Nanobody variants against a bacterial DUF1488 domain-containing protein

Target, a DUF1488 domain-containing protein: MDNVLAAPRLTNAGILFSVTVEFQQYQCLVPASTLSDLSHSKDPKLDLLDTYRAFQTKIEGVARRLIGAGIIGKPLVIGSGYFQ

Starting nanobody binder, numbered sequentially along the chain: EVQLVESGGGLVQPGGSLRLSCAASGRTSSINQMAWYRQAPGKGRELVAGITKSGRLYYADSVKGRFTISRDNAKNTLYLQMNSLRPEDTAVYYCAAGIQEPAGGGLLYYVYKEYWGQGTLVTVSS

The predicted pose of the binder on its target:
Amino acid sequence: MDNVLAAPRLTNAGILFSVTVEFQQYQCLVPASTLSDLSHSKDPKLDLLDTYRAFQTKIEGVARRLIGAGIIGKPLVIGSGYFQ
Amino acid sequence: EVQLVESGGGLVQPGGSLRLSCAASGRTSSINQMAWYRQAPGKGRELVAGITKSGRLYYADSVKGRFTISRDNAKNTLYLQMNSLRPEDTAVYYCAAGIQEPAGGGLLYYVYKEYWGQGTLVTVSS
Repeated sequence: MDNVLAAPRLTNAGILFSVTVEFQQYQCLVPASTLSDLSHSKDPKLDLLDTYRAFQTKIEGVARRLIGAGIIGKPLVIGSGYFQ
Repeated sequence: EVQLVESGGGLVQPGGSLRLSCAASGRTSSINQMAWYRQAPGKGRELVAGITKSGRLYYADSVKGRFTISRDNAKNTLYLQMNSLRPEDTAVYYCAAGIQEPAGGGLLYYVYKEYWGQGTLVTVSS
């Protein structure tokens, strides 16, 4: 799937990104706290965009699972709890 | 692994019709959705029409009312009937199949993979 429609971008709440499921686009947000938890880092200088890209497949895969289960939001917030 | 082979492209006059076919083989029972994309010279690839496993349909606004996507499950073949063709429909048309699979040890997330055909050229010109 081409990702030209919406590139991930840094916001004050975390990384905003989108996934397409069954030809529909869903906006998602992964908070900075989720990225810190995934990387096991408490570094306040953590590069959130680089961290997102390092875990991108897993983050987007969790988003797809939640959307497939009917969990929605605008944006859909991907908290740490969905990773364990 | 899924293999996709498109056919049916060619040269057609404006107002004419073509029917594209896409024969799928391999893990076809795992396909969650299929679609036609197109790429005109110098432009990005765009979604033209899609159909999900359950039969839900999508059409780009530029082709609504002129193109019809359909599928023959017994033949594992996707079709695109293109009517009222216009010069701006000129492009290489690609068939794509999407598969969503659980990943991680405990099915913690789903991975989406797409498989693509080689493309078939459609030229609409007088």

All structures and binding effects described here were predicted by computation, not measured.

1. Y112->W, in the binder's CDR3, was evaluated for its effect on binding, and the prediction was neutral. Tyrosine lay against target M1 and R64, whereas tryptophan met only R64, suggesting that this contact with M1 was dispensable. The starting design remained the reference, meaning the best design so far.

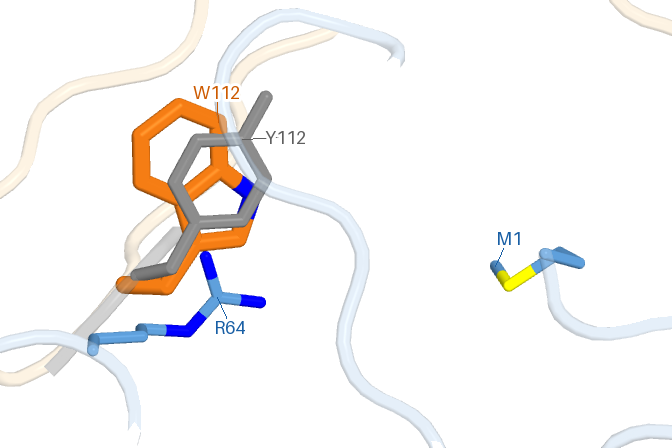
Y112->W near target M1 and R64, with the old side chain in gray, the new one in orange and target residues in blue. Each close-up shows one of several predicted models, with close polar atoms joined by dashes; the text follows the consensus of the predictions, so the two can differ.

2. With Y109->Q in CDR3, the complex was predicted to be looser than with the reference. The tyrosine had rested on the target's helical residues K58, G61 and V62, and the variant could not be placed reliably. A flat ring may cover the surface left open by a glycine better than a flexible amide does.

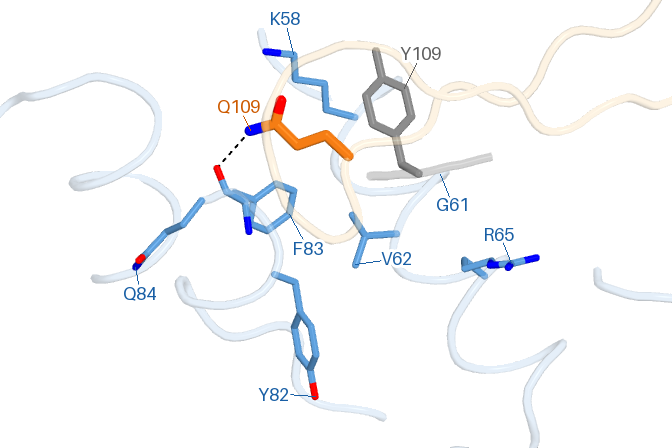
Y109->Q with nearby target residues, including K58, G61 and V62.

3. The edits were Q33->R in CDR1 and L108->F in CDR3; the computed hold on the target was looser. Binder Q33 had touched target F23, and the backbone of binder L108 had hydrogen-bonded to target R65. The variant's position was uncertain, and the loss could not be assigned to either edit.

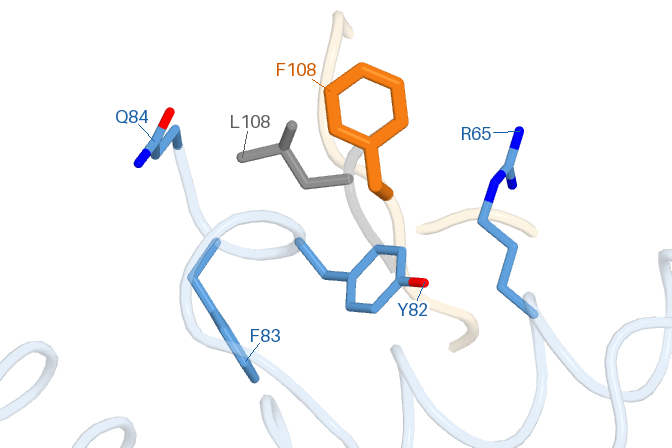
L108->F with target R65, Y82, F83 and Q84.

4. Y58->K, in CDR2, was assessed, and its predicted effect on binding was neutral. Both side chains packed against F23, in a target loop. The hydrocarbon stretch of lysine may have stood in for the tyrosine ring. The edit was not kept.

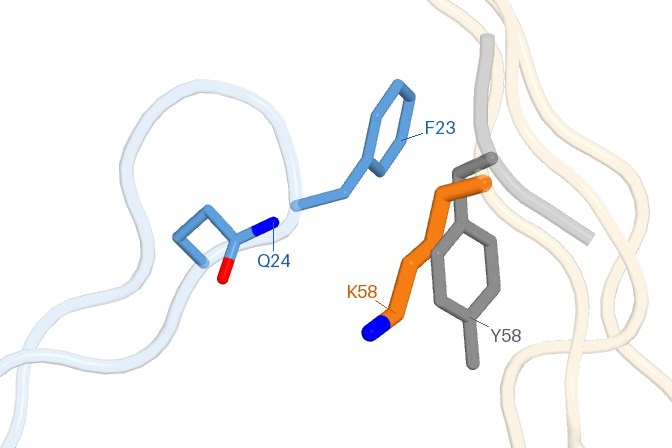
Y58->K with target F23 and Q24.

5. The binder bearing T52->W in CDR2 was expected to form a looser complex than the reference. Threonine had fitted against target E22 and F23, and no dependable arrangement emerged with tryptophan. The indole was perhaps too bulky for the space beside this loop.

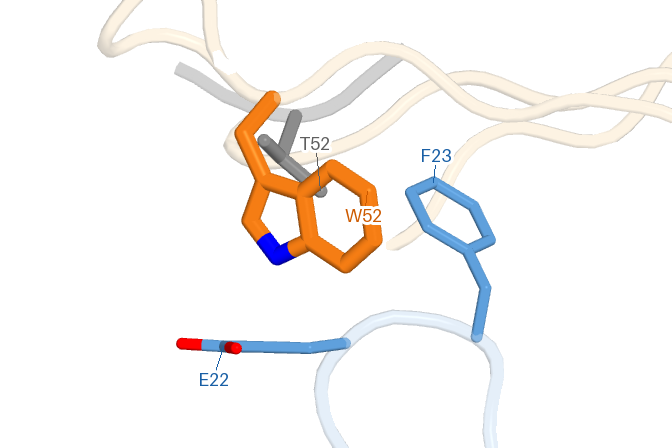
T52->W with target E22 and F23.

6. The edit was E114->Y in CDR3, and the modelled hold was looser. Glutamate had contacted target M1. The edit removed a charge and added a ring, but without a trustworthy model of the complex, the contacts did not show which mattered.

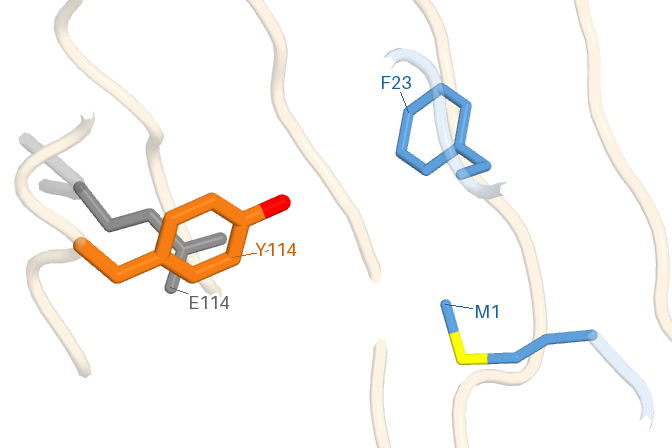
E114->Y with target M1 and F23.

7. Q33->E was evaluated for binding, and the prediction was unfavorable. Glutamine had lain against target F23, and the variant had no well-defined placement. Glutamate is almost the same size, so its charge was the likely cause, being costly to shield from water beside a phenyl ring and possibly repelled by target E22.

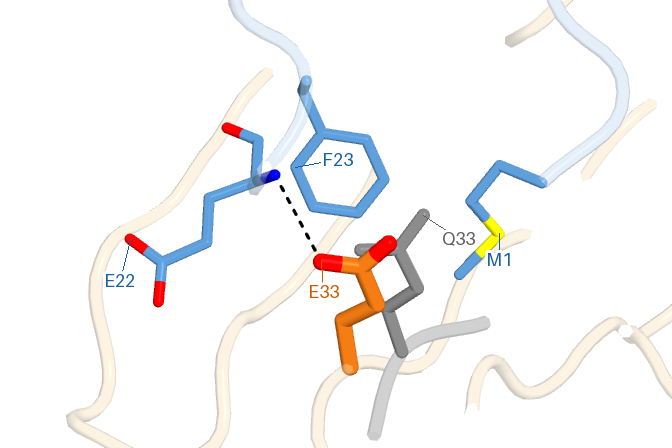
Q33->E with target M1, E22 and F23.

8. With S54->R in CDR2 and L107->G in CDR3, the complex was predicted to be tighter than with the reference. Binder position 54 made no consistent contact before or after, position 107 only grazed target R65 in both designs, and binder E114 lost its contact with target M1. The contacts did not explain the gain, and neither edit was tested alone. This variant became the reference.

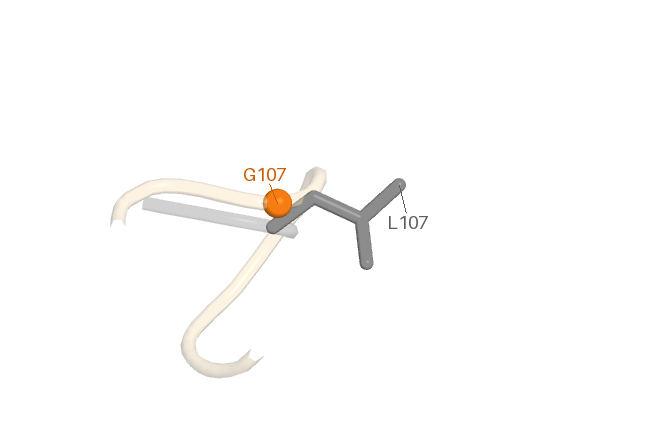
L107->G, with no target residue close enough to be drawn.

9. The edit was again Q33->E, now on the new reference; the predicted hold was looser. This time the glutamate could be placed, and it met target F23 just as glutamine had. A loss despite retained contact supported the idea that charge was poorly tolerated here.

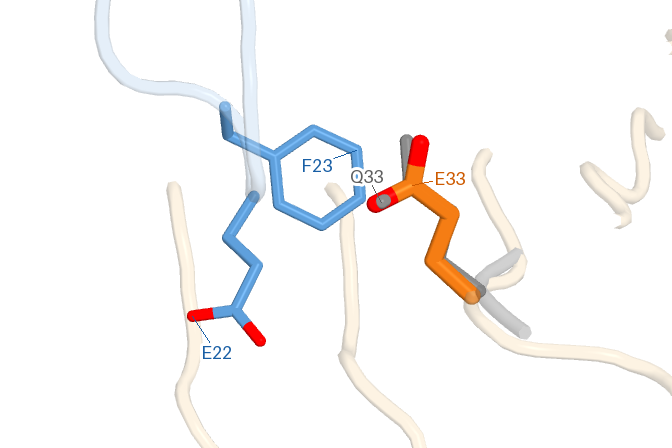
Q33->E with target E22 and F23.

10. Y110->L, in CDR3, was assessed, and its computed effect on binding was favorable. Both residues formed a backbone-to-backbone hydrogen bond with target G61 and lay against target R64 and R65. Leucine may have fitted the hydrocarbon stems of these arginines better, although the unchanged contacts left the reason open. The edit was carried into the reference.

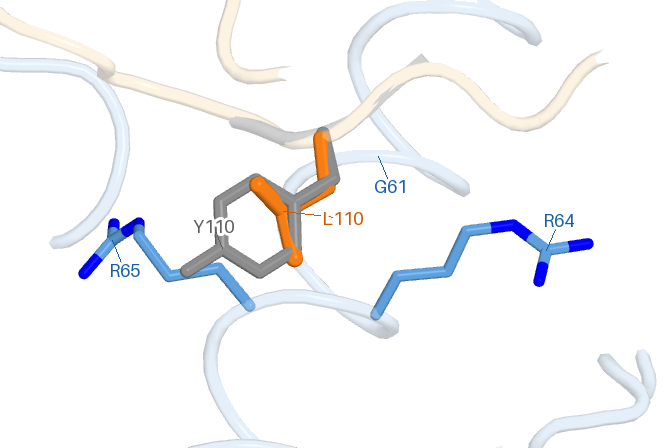
Y110->L with target G61, R64 and R65.

11. The complex bearing Y109->S was predicted to be much looser than that of the reference. Tyrosine had by now spanned target T57, K58, G61 and V62, while the serine variant could not be positioned with confidence. Serine retains a hydroxyl but lacks the ring, which probably supplied most of the packing on this helix.

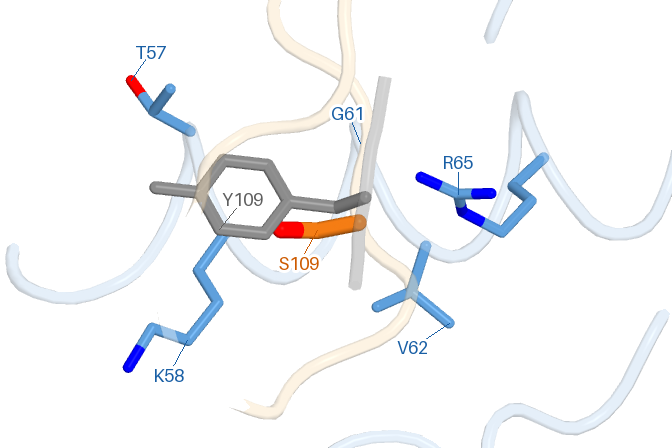
Y109->S with target T57, K58, G61, V62 and R65.

12. The edits were Y58->D and Y109->A, and the expected hold was far looser. One aromatic ring was withdrawn from target F23 and another from the helix around target G61, leaving no reliable complex. The other variants at binder position 109 suggested that alanine was costly, but its share could not be separated from that of aspartate.

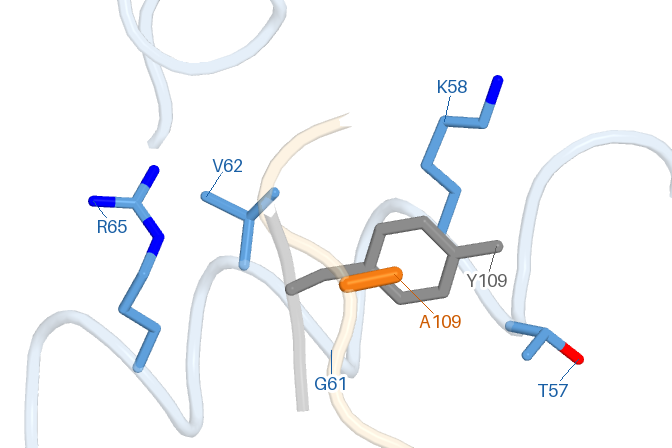
Y109->A, with the variant laid onto the earlier design's pose, near target T57, K58, G61, V62 and R65.

13. R56->L, in CDR2, was evaluated for binding, and the prediction was neutral. Arginine had brushed target Q24, and leucine made similarly slight contact with target E22. Binder R54 gained a salt bridge to that glutamate without evident net benefit, and the reference was unchanged.

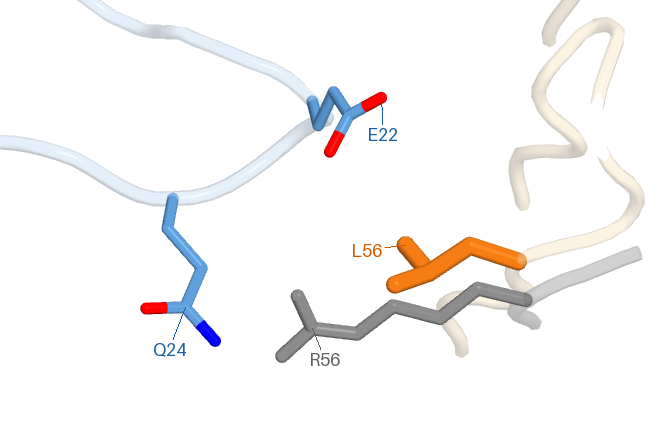
R56->L with target E22 and Q24.

14. With Q100->F in CDR3, the modelled complex was looser than with the reference. Phenylalanine met target R64 as glutamine had, and binder L110 even gained a backbone hydrogen bond to that arginine. The contacts alone did not account for the loss; a nonpolar ring may have been a poorer neighbor for the charged group than an amide.

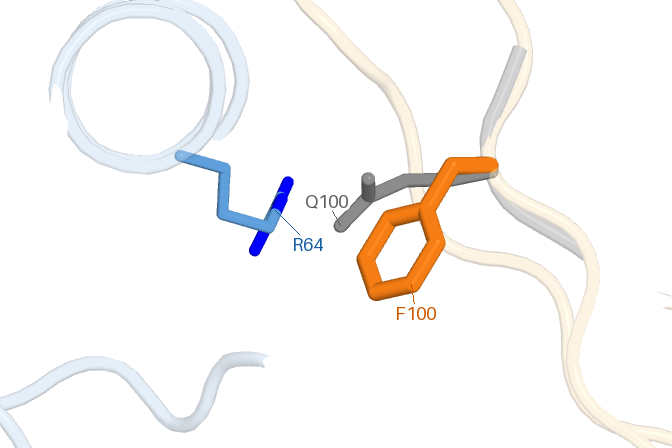
Q100->F with target R64.

15. The edit was Y109->H; the predicted hold was much looser. Tyrosine's packing on target T57, K58, G61 and V62 gave way to an uncertain placement. Aromatic character alone thus seemed insufficient, histidine being smaller and more polar.

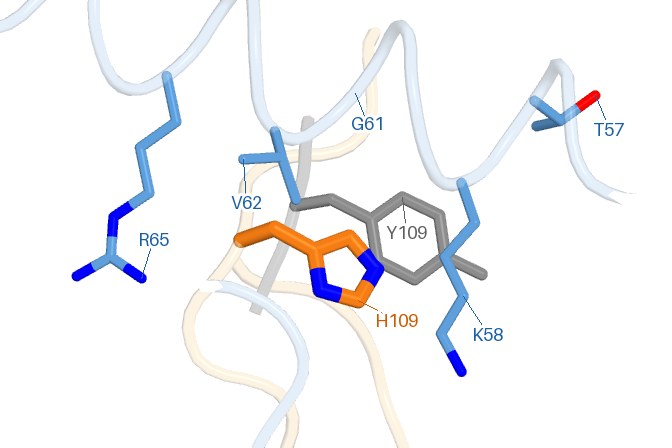
Y109->H with target T57, K58, G61, V62 and R65.

16. L110->I was assessed, and its computed effect on binding was neutral. Isoleucine preserved the main-chain hydrogen bond with target G61 and the packing on R64 and R65, so the site appeared to accept either branching pattern. Binder R56 also gained a salt bridge with target E22, without a net advantage. The reference kept leucine.

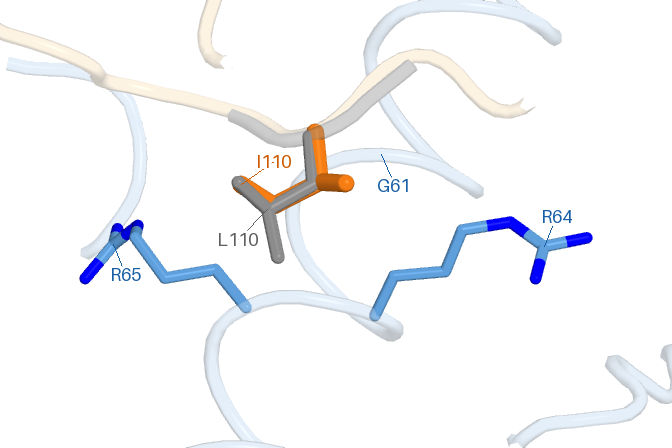
L110->I with target G61, R64 and R65.

17. The binder bearing G107->P was expected to form a far looser complex than the reference. Glycine had only skimmed target R65, so lost contact hardly explained the result, and the variant's binding mode was unresolved. Proline restricts the backbone and may have distorted CDR3 just ahead of binder Y109 and L110.

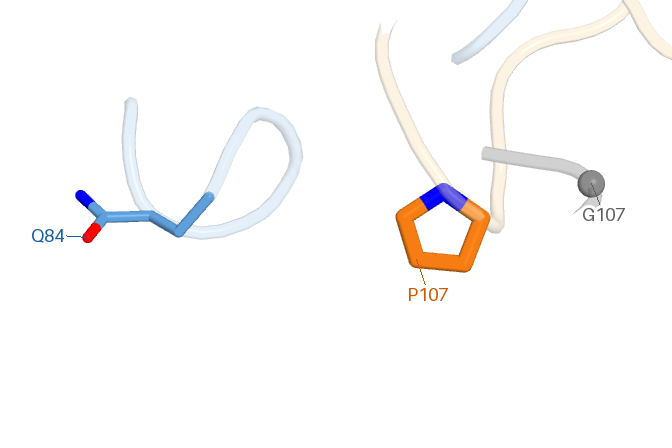
G107->P with target Q84.

18. Q100->D was evaluated for binding, and the prediction was favorable. Where glutamine had simply rested against target R64, aspartate formed a salt bridge with it. A bridge between binder R56 and target E22 also appeared, but it had accompanied a neutral outcome in variant 16, making the pairing with R64 the likelier source of the gain. This variant became the reference.

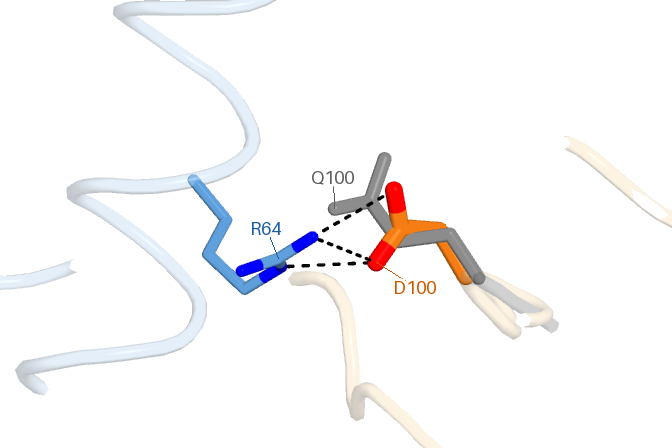
Q100->D with target R64.

The best design overall was variant 18, which carried S54->R, Q100->D, L107->G and Y110->L. It was predicted to bind far better than the starting design, and its interface was modelled with moderate confidence.

Final binder: EVQLVESGGGLVQPGGSLRLSCAASGRTSSINQMAWYRQAPGKGRELVAGITKRGRLYYADSVKGRFTISRDNAKNTLYLQMNSLRPEDTAVYYCAAGIDEPAGGGGLYLVYKEYWGQGTLVTVSS

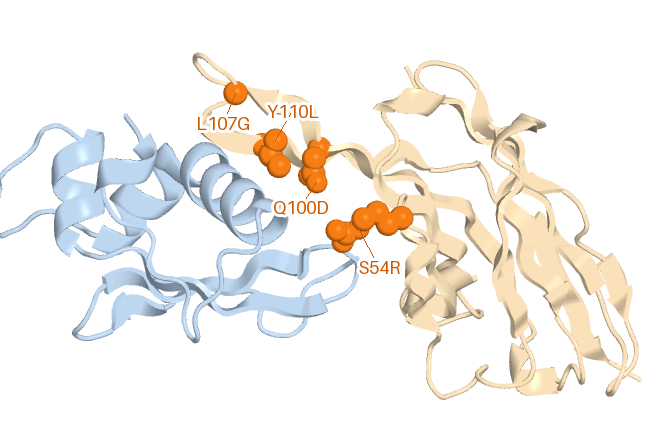
The whole final complex, with the target in pale blue, the binder in pale orange and side chains that differ from the start as orange spheres.

Taken together, the predictions favored a binder whose CDR3 lay along the target's helical surface from K58 to R65. They favored tyrosine at binder position 109, covering target K58, G61 and V62; leucine or isoleucine at 110, against target R64 and R65 with its backbone bonded to G61; and aspartate at 100, complementing the charge of target R64. Either tyrosine or tryptophan served at 112. In the final model, binder L108 also met target F83, and framework Y37 met target M1.

A second patch centered on target F23, which was surrounded by binder Q33, A35, L47, T52 and Y58, with binder R56 reaching the adjacent target E22. Here the predictions favored uncharged glutamine at 33 and compact threonine at 52, while tolerating lysine at 58 and leucine at 56. Binder R54 and G107 were favored as a pair, for reasons the contacts did not reveal.

The predictions argued most strongly against smaller polar residues at binder position 109 and proline at 107. They also disfavored glutamate at 33 and the large aromatic side chains tried at 52, 100 and 114.